The target is a DUF306 domain-containing protein from Alphaproteobacteria.

Target sequence: MRAYASALALVAIPLAGCETLTSKDPAPVQALSGEWTVDLRPSFEDAPYDQQMVLTVSRSGEMTGTFYGSEISEGRAGAGQGRVCAAWRTFDNSGPYQHSGCLEGDTIVGQSWSEGRDFVLPWTARRD

Starting nanobody, numbered sequentially along the chain: EVQLVESGGGLVQAGGSLRLSCVASGIGANLDIMAWYRQPPGNERDWVATIGPFGPSYADSVKGRFTVSRDNAKNTLYLQMNSLEPEDTATYYCWDILRKIWGQGTLVTVSS

Co-folded model of the target and the binder:
Amino acid sequence: MRAYASALALVAIPLAGCETLTSKDPAPVQALSGEWTVDLRPSFEDAPYDQQMVLTVSRSGEMTGTFYGSEISEGRAGAGQGRVCAAWRTFDNSGPYQHSGCLEGDTIVGQSWSEGRDFVLPWTARRD
Amino acid sequence: EVQLVESGGGLVQAGGSLRLSCVASGIGANLDIMAWYRQPPGNERDWVATIGPFGPSYADSVKGRFTVSRDNAKNTLYLQMNSLEPEDTATYYCWDILRKIWGQGTLVTVSS
């Protein structure tokens, strides 16, 4: 019986373009950091209704900042399915709130739940 | 059915103060996202302030002089107007943004 030895072409393809993050490069979740104007209008034809949001997102995804002057008490950012998103809590005299949103182009598309009033308001935010 | 009724308008000297009220009444009345508008004589209605679950917003012309607030237990929206100017003369209306209803209006006249 003949043994066929075929030449094996070993192509060592170096993994150039590894998305290695260094201490100098921002992590993807940090794109949420900044000062934002939140548009809270139920419809774009409604009376103006907006608020200031300031987000600081760490490399590990821990989130701090303010939403309408209320301090973010707990906040977390993450990435998945090609999106960068966050969820966070605030509290004021009207009770607790839960918020979430994702970065879409130059905006954050999100929503807020006023737990005390059992009310959800979808919103968008633009960077200041 | 929900109705909005404003009150507290009147004649005041420039530099004076007034507090307007807007009472929501009827079955299912509550305050969600509310606005104040004003209509100067012979002009269109202008936005003054909005208040919702996440606090107030103001027109530039009234910032620092007017304060919108609400008492949800009384279904009442307020507009505190300080440092009034003759240009503030108008009929003031409350507006329920979600229900799309206006109040009847209350007249404010600021004399020089």

All structures here, and every gain, loss or lack of change in affinity, are computed rather than measured.

Round 1 makes G55→L and P56→R in the binder's CDR2 loop, and predicted affinity decreases sharply. The original residues form backbone hydrogen bonds to target Y49 and Q51, respectively, and the proline rests against target Y68. The variant cannot be placed reliably, so its contacts are unknown, but this stretch may lack room for larger side chains.

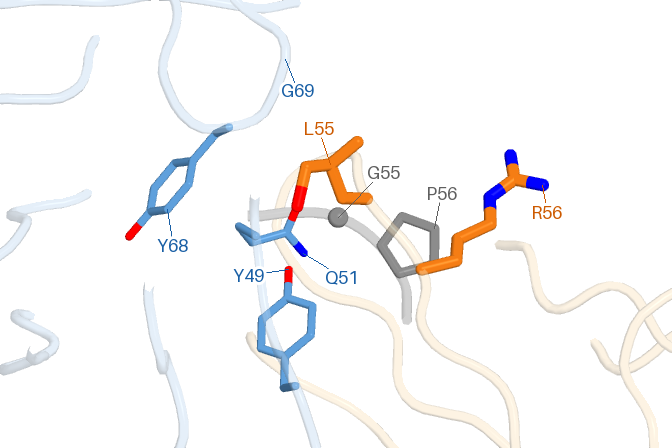
G55→L and P56→R, with old side chains gray, new ones orange, and target Y49, Q51 and Y68 blue. Here and below, any dashes link polar atoms that lie close in one sampled model; the text follows the consensus of the predictions, so the two can differ.

With G52→S, F54→Y and I97→T, round 2 is predicted to bind much more weakly than the start. Originally, binder G52 hydrogen-bonds through its backbone to target Y49, F54 sits among target L40, F67, Y97, S112 and L121, and I97 in CDR3 touches target P42, D46 and A47. All three substitutions add a hydroxyl, and no dependable complex emerges.

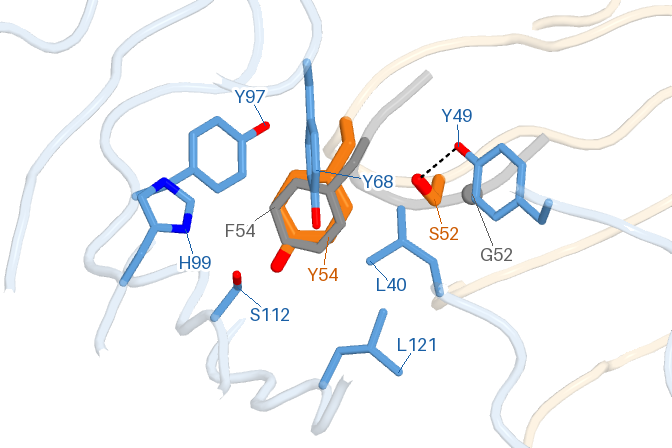
F54→Y and G52→S near target L40, Y49, Y97 and L121.

Round 3 pairs F54→Y with I97→L, and predicted affinity again falls far below the start. The binding arrangement is uncertain. The recurring tyrosine suggests that the largely nonpolar pocket around binder position 54 tolerates a hydroxyl poorly, although that substitution is never tested alone.

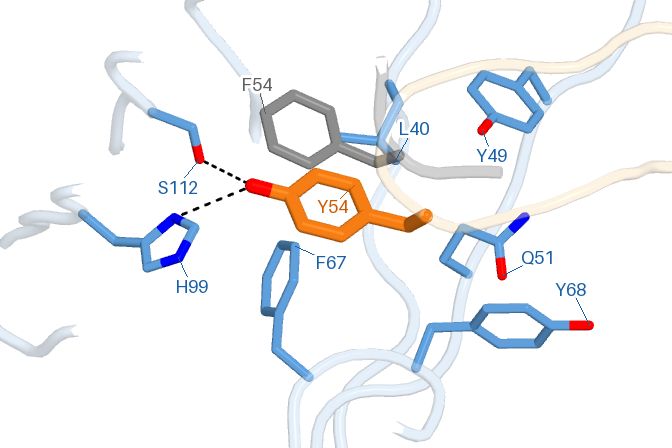
F54→Y among target L40, Y49, F67 and Y68.

Round 4 introduces I33→F in CDR1 and P53→H in CDR2, and predicted affinity increases, making this the best design so far. Binder F33 keeps isoleucine's contacts with target P42 and Y49 but loses L121 here. Binder H53 still touches target F119, adds L121, and bonds through its backbone to R117 instead of Y97. The aromatic rings may cover this surface better, but neither can be credited separately.

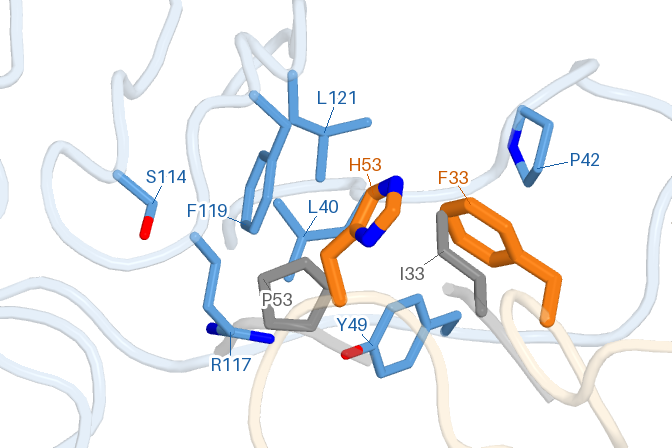
P53→H and I33→F with target P42, Y49, R117, F119 and L121.

F54→L, alone in round 5, gives a design predicted to bind more tightly, and it is carried forward. Leucine retains target L40, Y68 and Y97, trades S112 and L121 for F67 and H99, and regains a backbone hydrogen bond to Q51 that was lost in round 4. A smaller, flexible hydrophobic side chain seems to settle into this pocket better than a rigid ring.

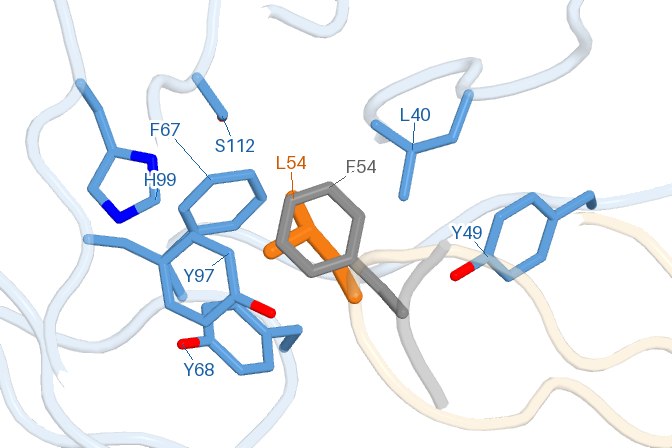
F54→L among target L40, F67, Y68, Y97 and H99.

In round 6, T50→W and W95→I bring a large decrease in predicted affinity. Binder T50 hydrogen-bonds to the backbone of target P48 and leans on Y49, whereas binder W95 has no lasting target contact. The variant has no trustworthy placement. Tryptophan at 50 removes the hydroxyl and probably crowds the target loop.

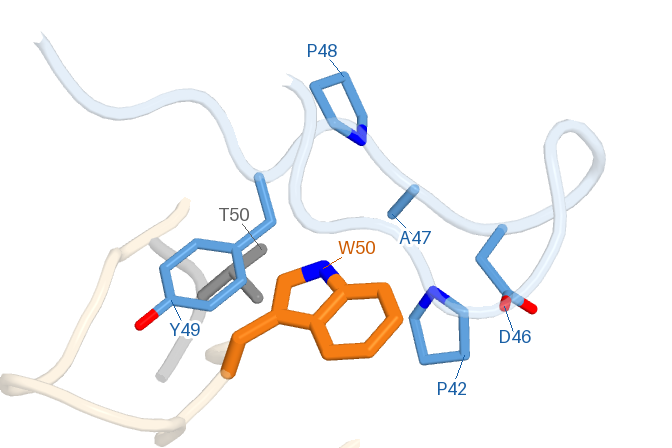
T50→W beside target A47, P48 and Y49.

Round 7 tries G52→M, and the nanobody is predicted to bind far more weakly. Glycine holds the binder backbone within hydrogen-bonding distance of target Y49. With methionine no convincing complex forms, plausibly because its side chain blocks that close approach.

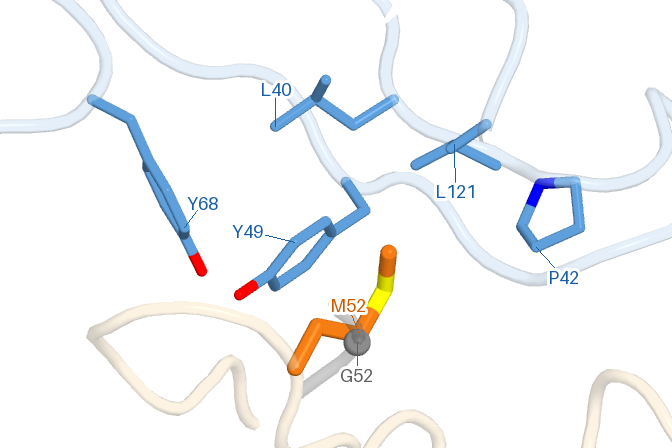
G52→M near target L40, Y49 and L121.

Predicted affinity also decreases steeply in round 8, with G52→S. Again a defined backbone bond to target Y49 gives way to an uncertain arrangement. Since even serine is costly, the position probably needs glycine's lack of a side chain or its unusual backbone angles. This substitution alone could account for round 2.

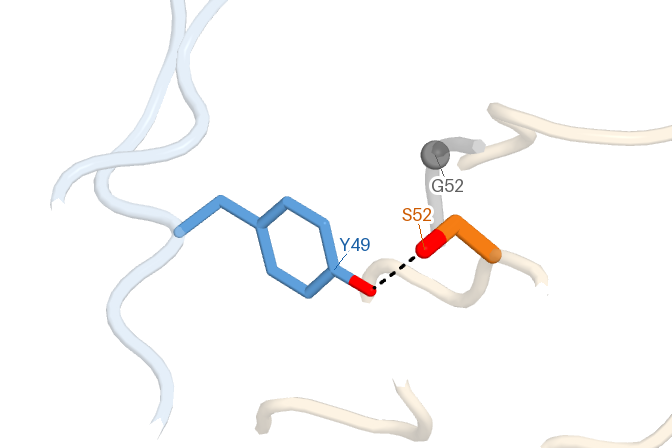
G52→S beside target Y49.

Round 9 combines T50→I and L54→D, and predicted affinity drops heavily. Isoleucine cannot supply threonine's side-chain hydrogen bond to target P48, and aspartate would bring a charge into the pocket lined by target L40, F67 and Y68. Either could be responsible, and the variant's own contacts are unresolved.

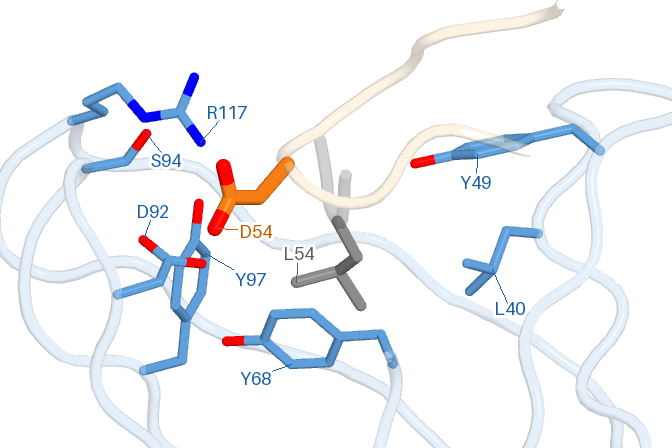
L54→D laid onto the earlier design's pose, with target L40, Y49, Y68 and Y97.

The round 10 variant, I51→R with G55→R, is predicted to bind much more weakly. Binder I51 has no consistent target partner, while G55 bonds through its backbone to target Y49. No reliable orientation is found. As in round 1, bulk at 55 may disrupt the turn, though arginine at 51 could also disturb the nanobody's own packing.

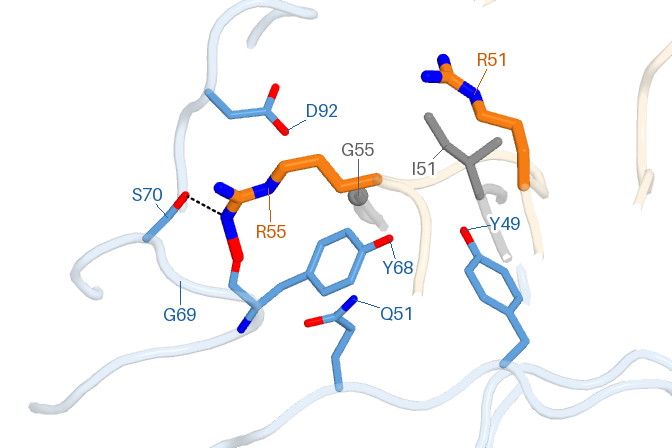
G55→R and I51→R with target Y49, Q51 and Y68.

Round 11 tests W95→I alone, and predicted affinity is essentially unchanged, so the round 5 design stays. Neither side chain at this CDR3 position steadily touches the target. That points to T50→W as the likely cause of the loss in round 6.

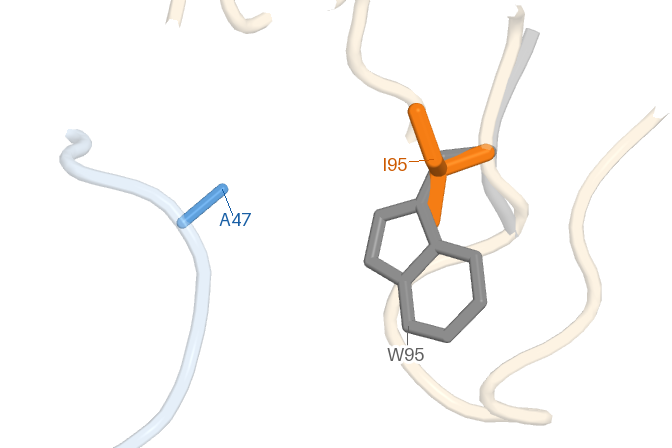
W95→I with target A47.

Round 12 makes H53→P, P56→G and R99→K, and predicted affinity increases, giving a new best design so far. The restored binder P53 keeps histidine's contacts with target F119 and L121 and its backbone bonds to Y97 and R117, but meets Y49 by packing instead of hydrogen bonding. Binder G56 preserves the backbone bond to target Q51, and neither residue at 99 holds a target contact. Proline may stiffen the loop while glycine relaxes it further along, but the contacts do not reveal which substitution helps.

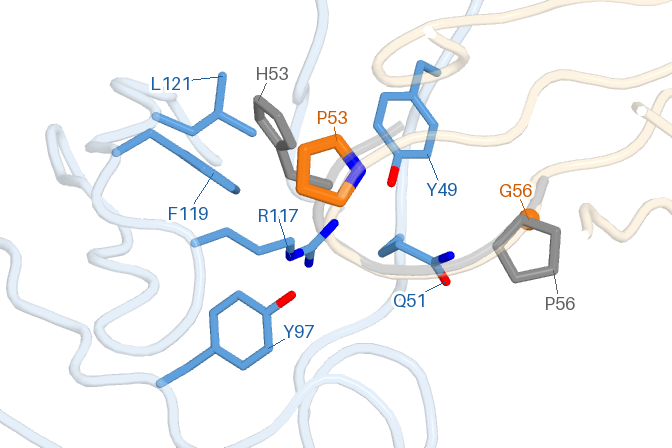
H53→P and P56→G with target Y49, Q51, Y97, R117 and F119.

F33→P in round 13 sharply decreases predicted affinity. Phenylalanine by now spans target P42, Y49 and L121, while proline reaches only Y49. The nanobody shifts, gaining some contacts elsewhere, but its framework residues Y37 and W47 leave target A47 and P48, and its T50 loses the bond to P48. A substantial hydrophobic side chain at 33 appears to help seat the whole binder.

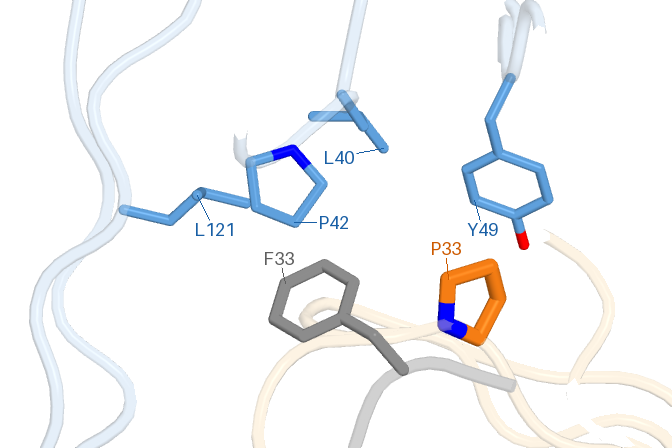
F33→P facing target P42, Y49 and L121.

Round 14, L54→V, is predicted to bind far more weakly. Valine keeps target Y68 and the backbone bond to Y49 and picks up L121, but loses L40, F67, Y97, H99 and the bond to Q51. Being nonpolar is apparently not enough: valine is shorter, branches next to the backbone, and probably cannot fill the pocket.

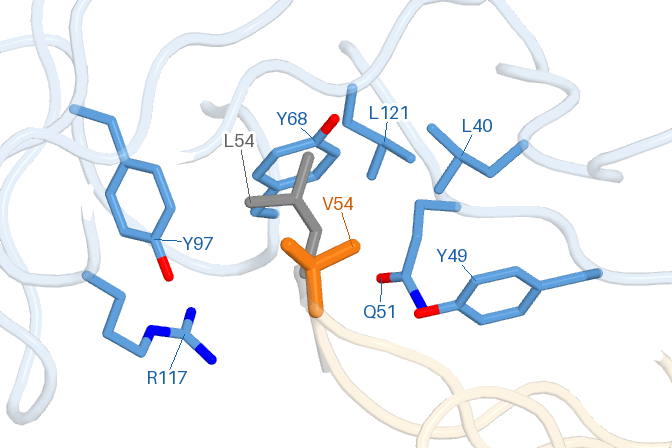
L54→V among target L40, Y68, Y97 and L121.

For K100→G in round 15, predicted affinity decreases greatly. This CDR3 lysine forms a salt bridge with target D46, and glycine offers no stable contact in its place. The charge pair likely matters, although added loop flexibility may contribute to the loss.

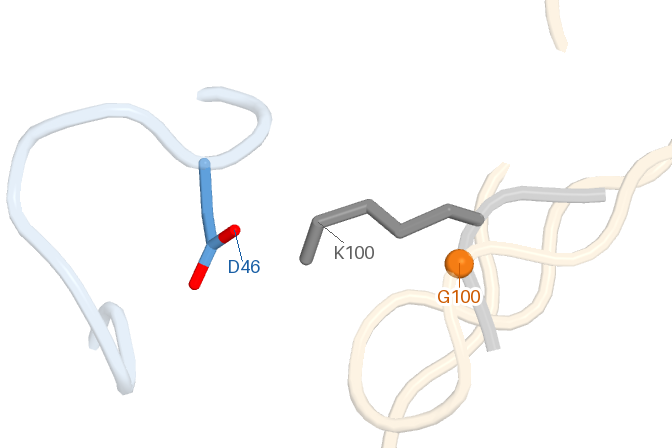
K100→G beside target D46.

Round 16 brings T50→F, G52→N and G56→P, and predicted binding is much weaker. The replaced residues hydrogen-bond to target P48, Y49 and Q51, respectively, and the variant has no credible bound position. Losing glycine at 52 is a sufficient explanation, judging by rounds 7 and 8, though the other substitutions may add to it.

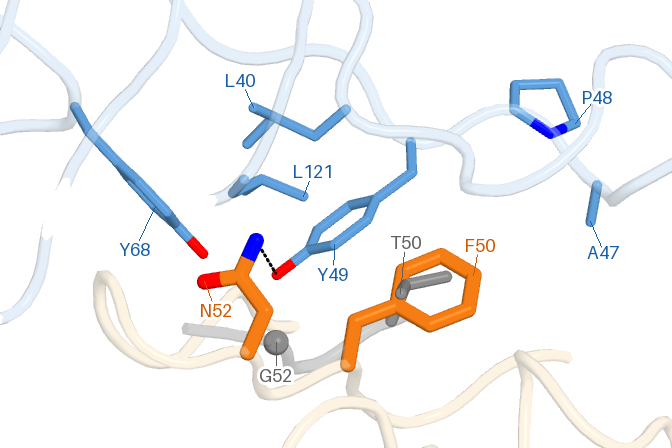
T50→F and G52→N near target A47, P48 and Y49.

In round 17, F33→Q, L98→G and K100→P cause a large decrease in predicted affinity. Together they remove the ring lying against target P42, Y49 and L121, the leucine touching P42, and the charge paired with D46. The new interface is too uncertain to read, and the three effects cannot be separated.

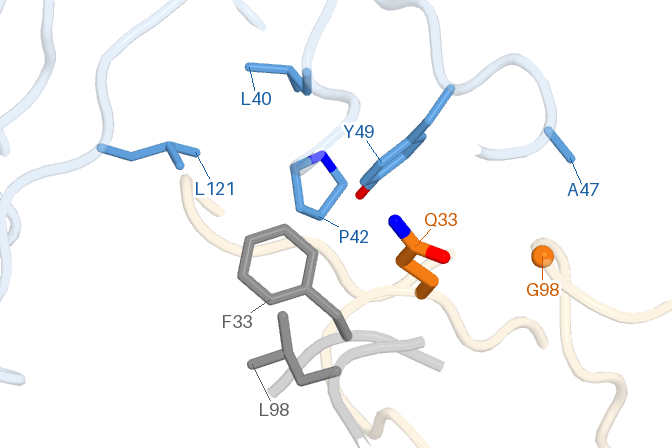
F33→Q and L98→G with target P42, Y49 and L121.

The best design overall comes from round 12 and is predicted to bind far more tightly than the start. It carries I33→F, F54→L, P56→G and R99→K, with position 53 back to proline.

Final sequence: EVQLVESGGGLVQAGGSLRLSCVASGIGANLDFMAWYRQPPGNERDWVATIGPLGGSYADSVKGRFTVSRDNAKNTLYLQMNSLEPEDTATYYCWDILKKIWGQGTLVTVSS

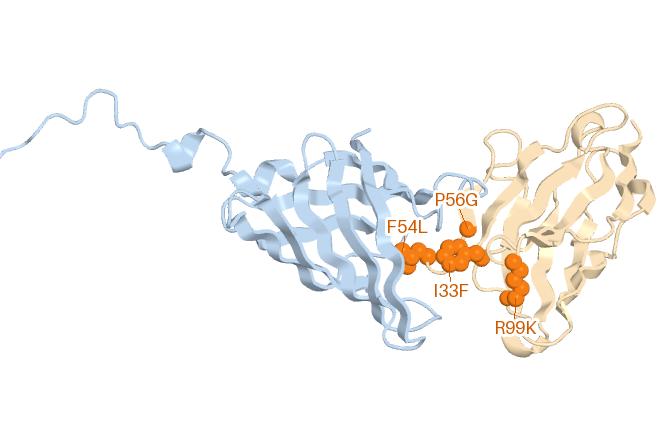
The final complex, with the target pale blue, the binder pale orange, and side chains that differ from the start as orange spheres.

The predictions favor a binder whose CDR2 backbone lies close to target Y49 and Q51, with glycine at binder position 52 and probably at 55. At 54 they favor leucine, over both phenylalanine and valine, for the pocket formed by target L40, F67, Y68, Y97 and H99. Binder P53 and G56 suit the loop, though the evidence comes only from combined substitutions.

Around that core, the predictions favor a large hydrophobic residue at binder position 33 against target P42 and Y49, a small hydrogen-bond donor such as threonine at 50 for the backbone of target P48, and lysine at 100 opposite target D46. They argue against adding a side chain at 52, placing proline at 33 or stripping away the lysine at 100, and, less certainly, against bulk at 50 or 55 and polar or charged groups at 54.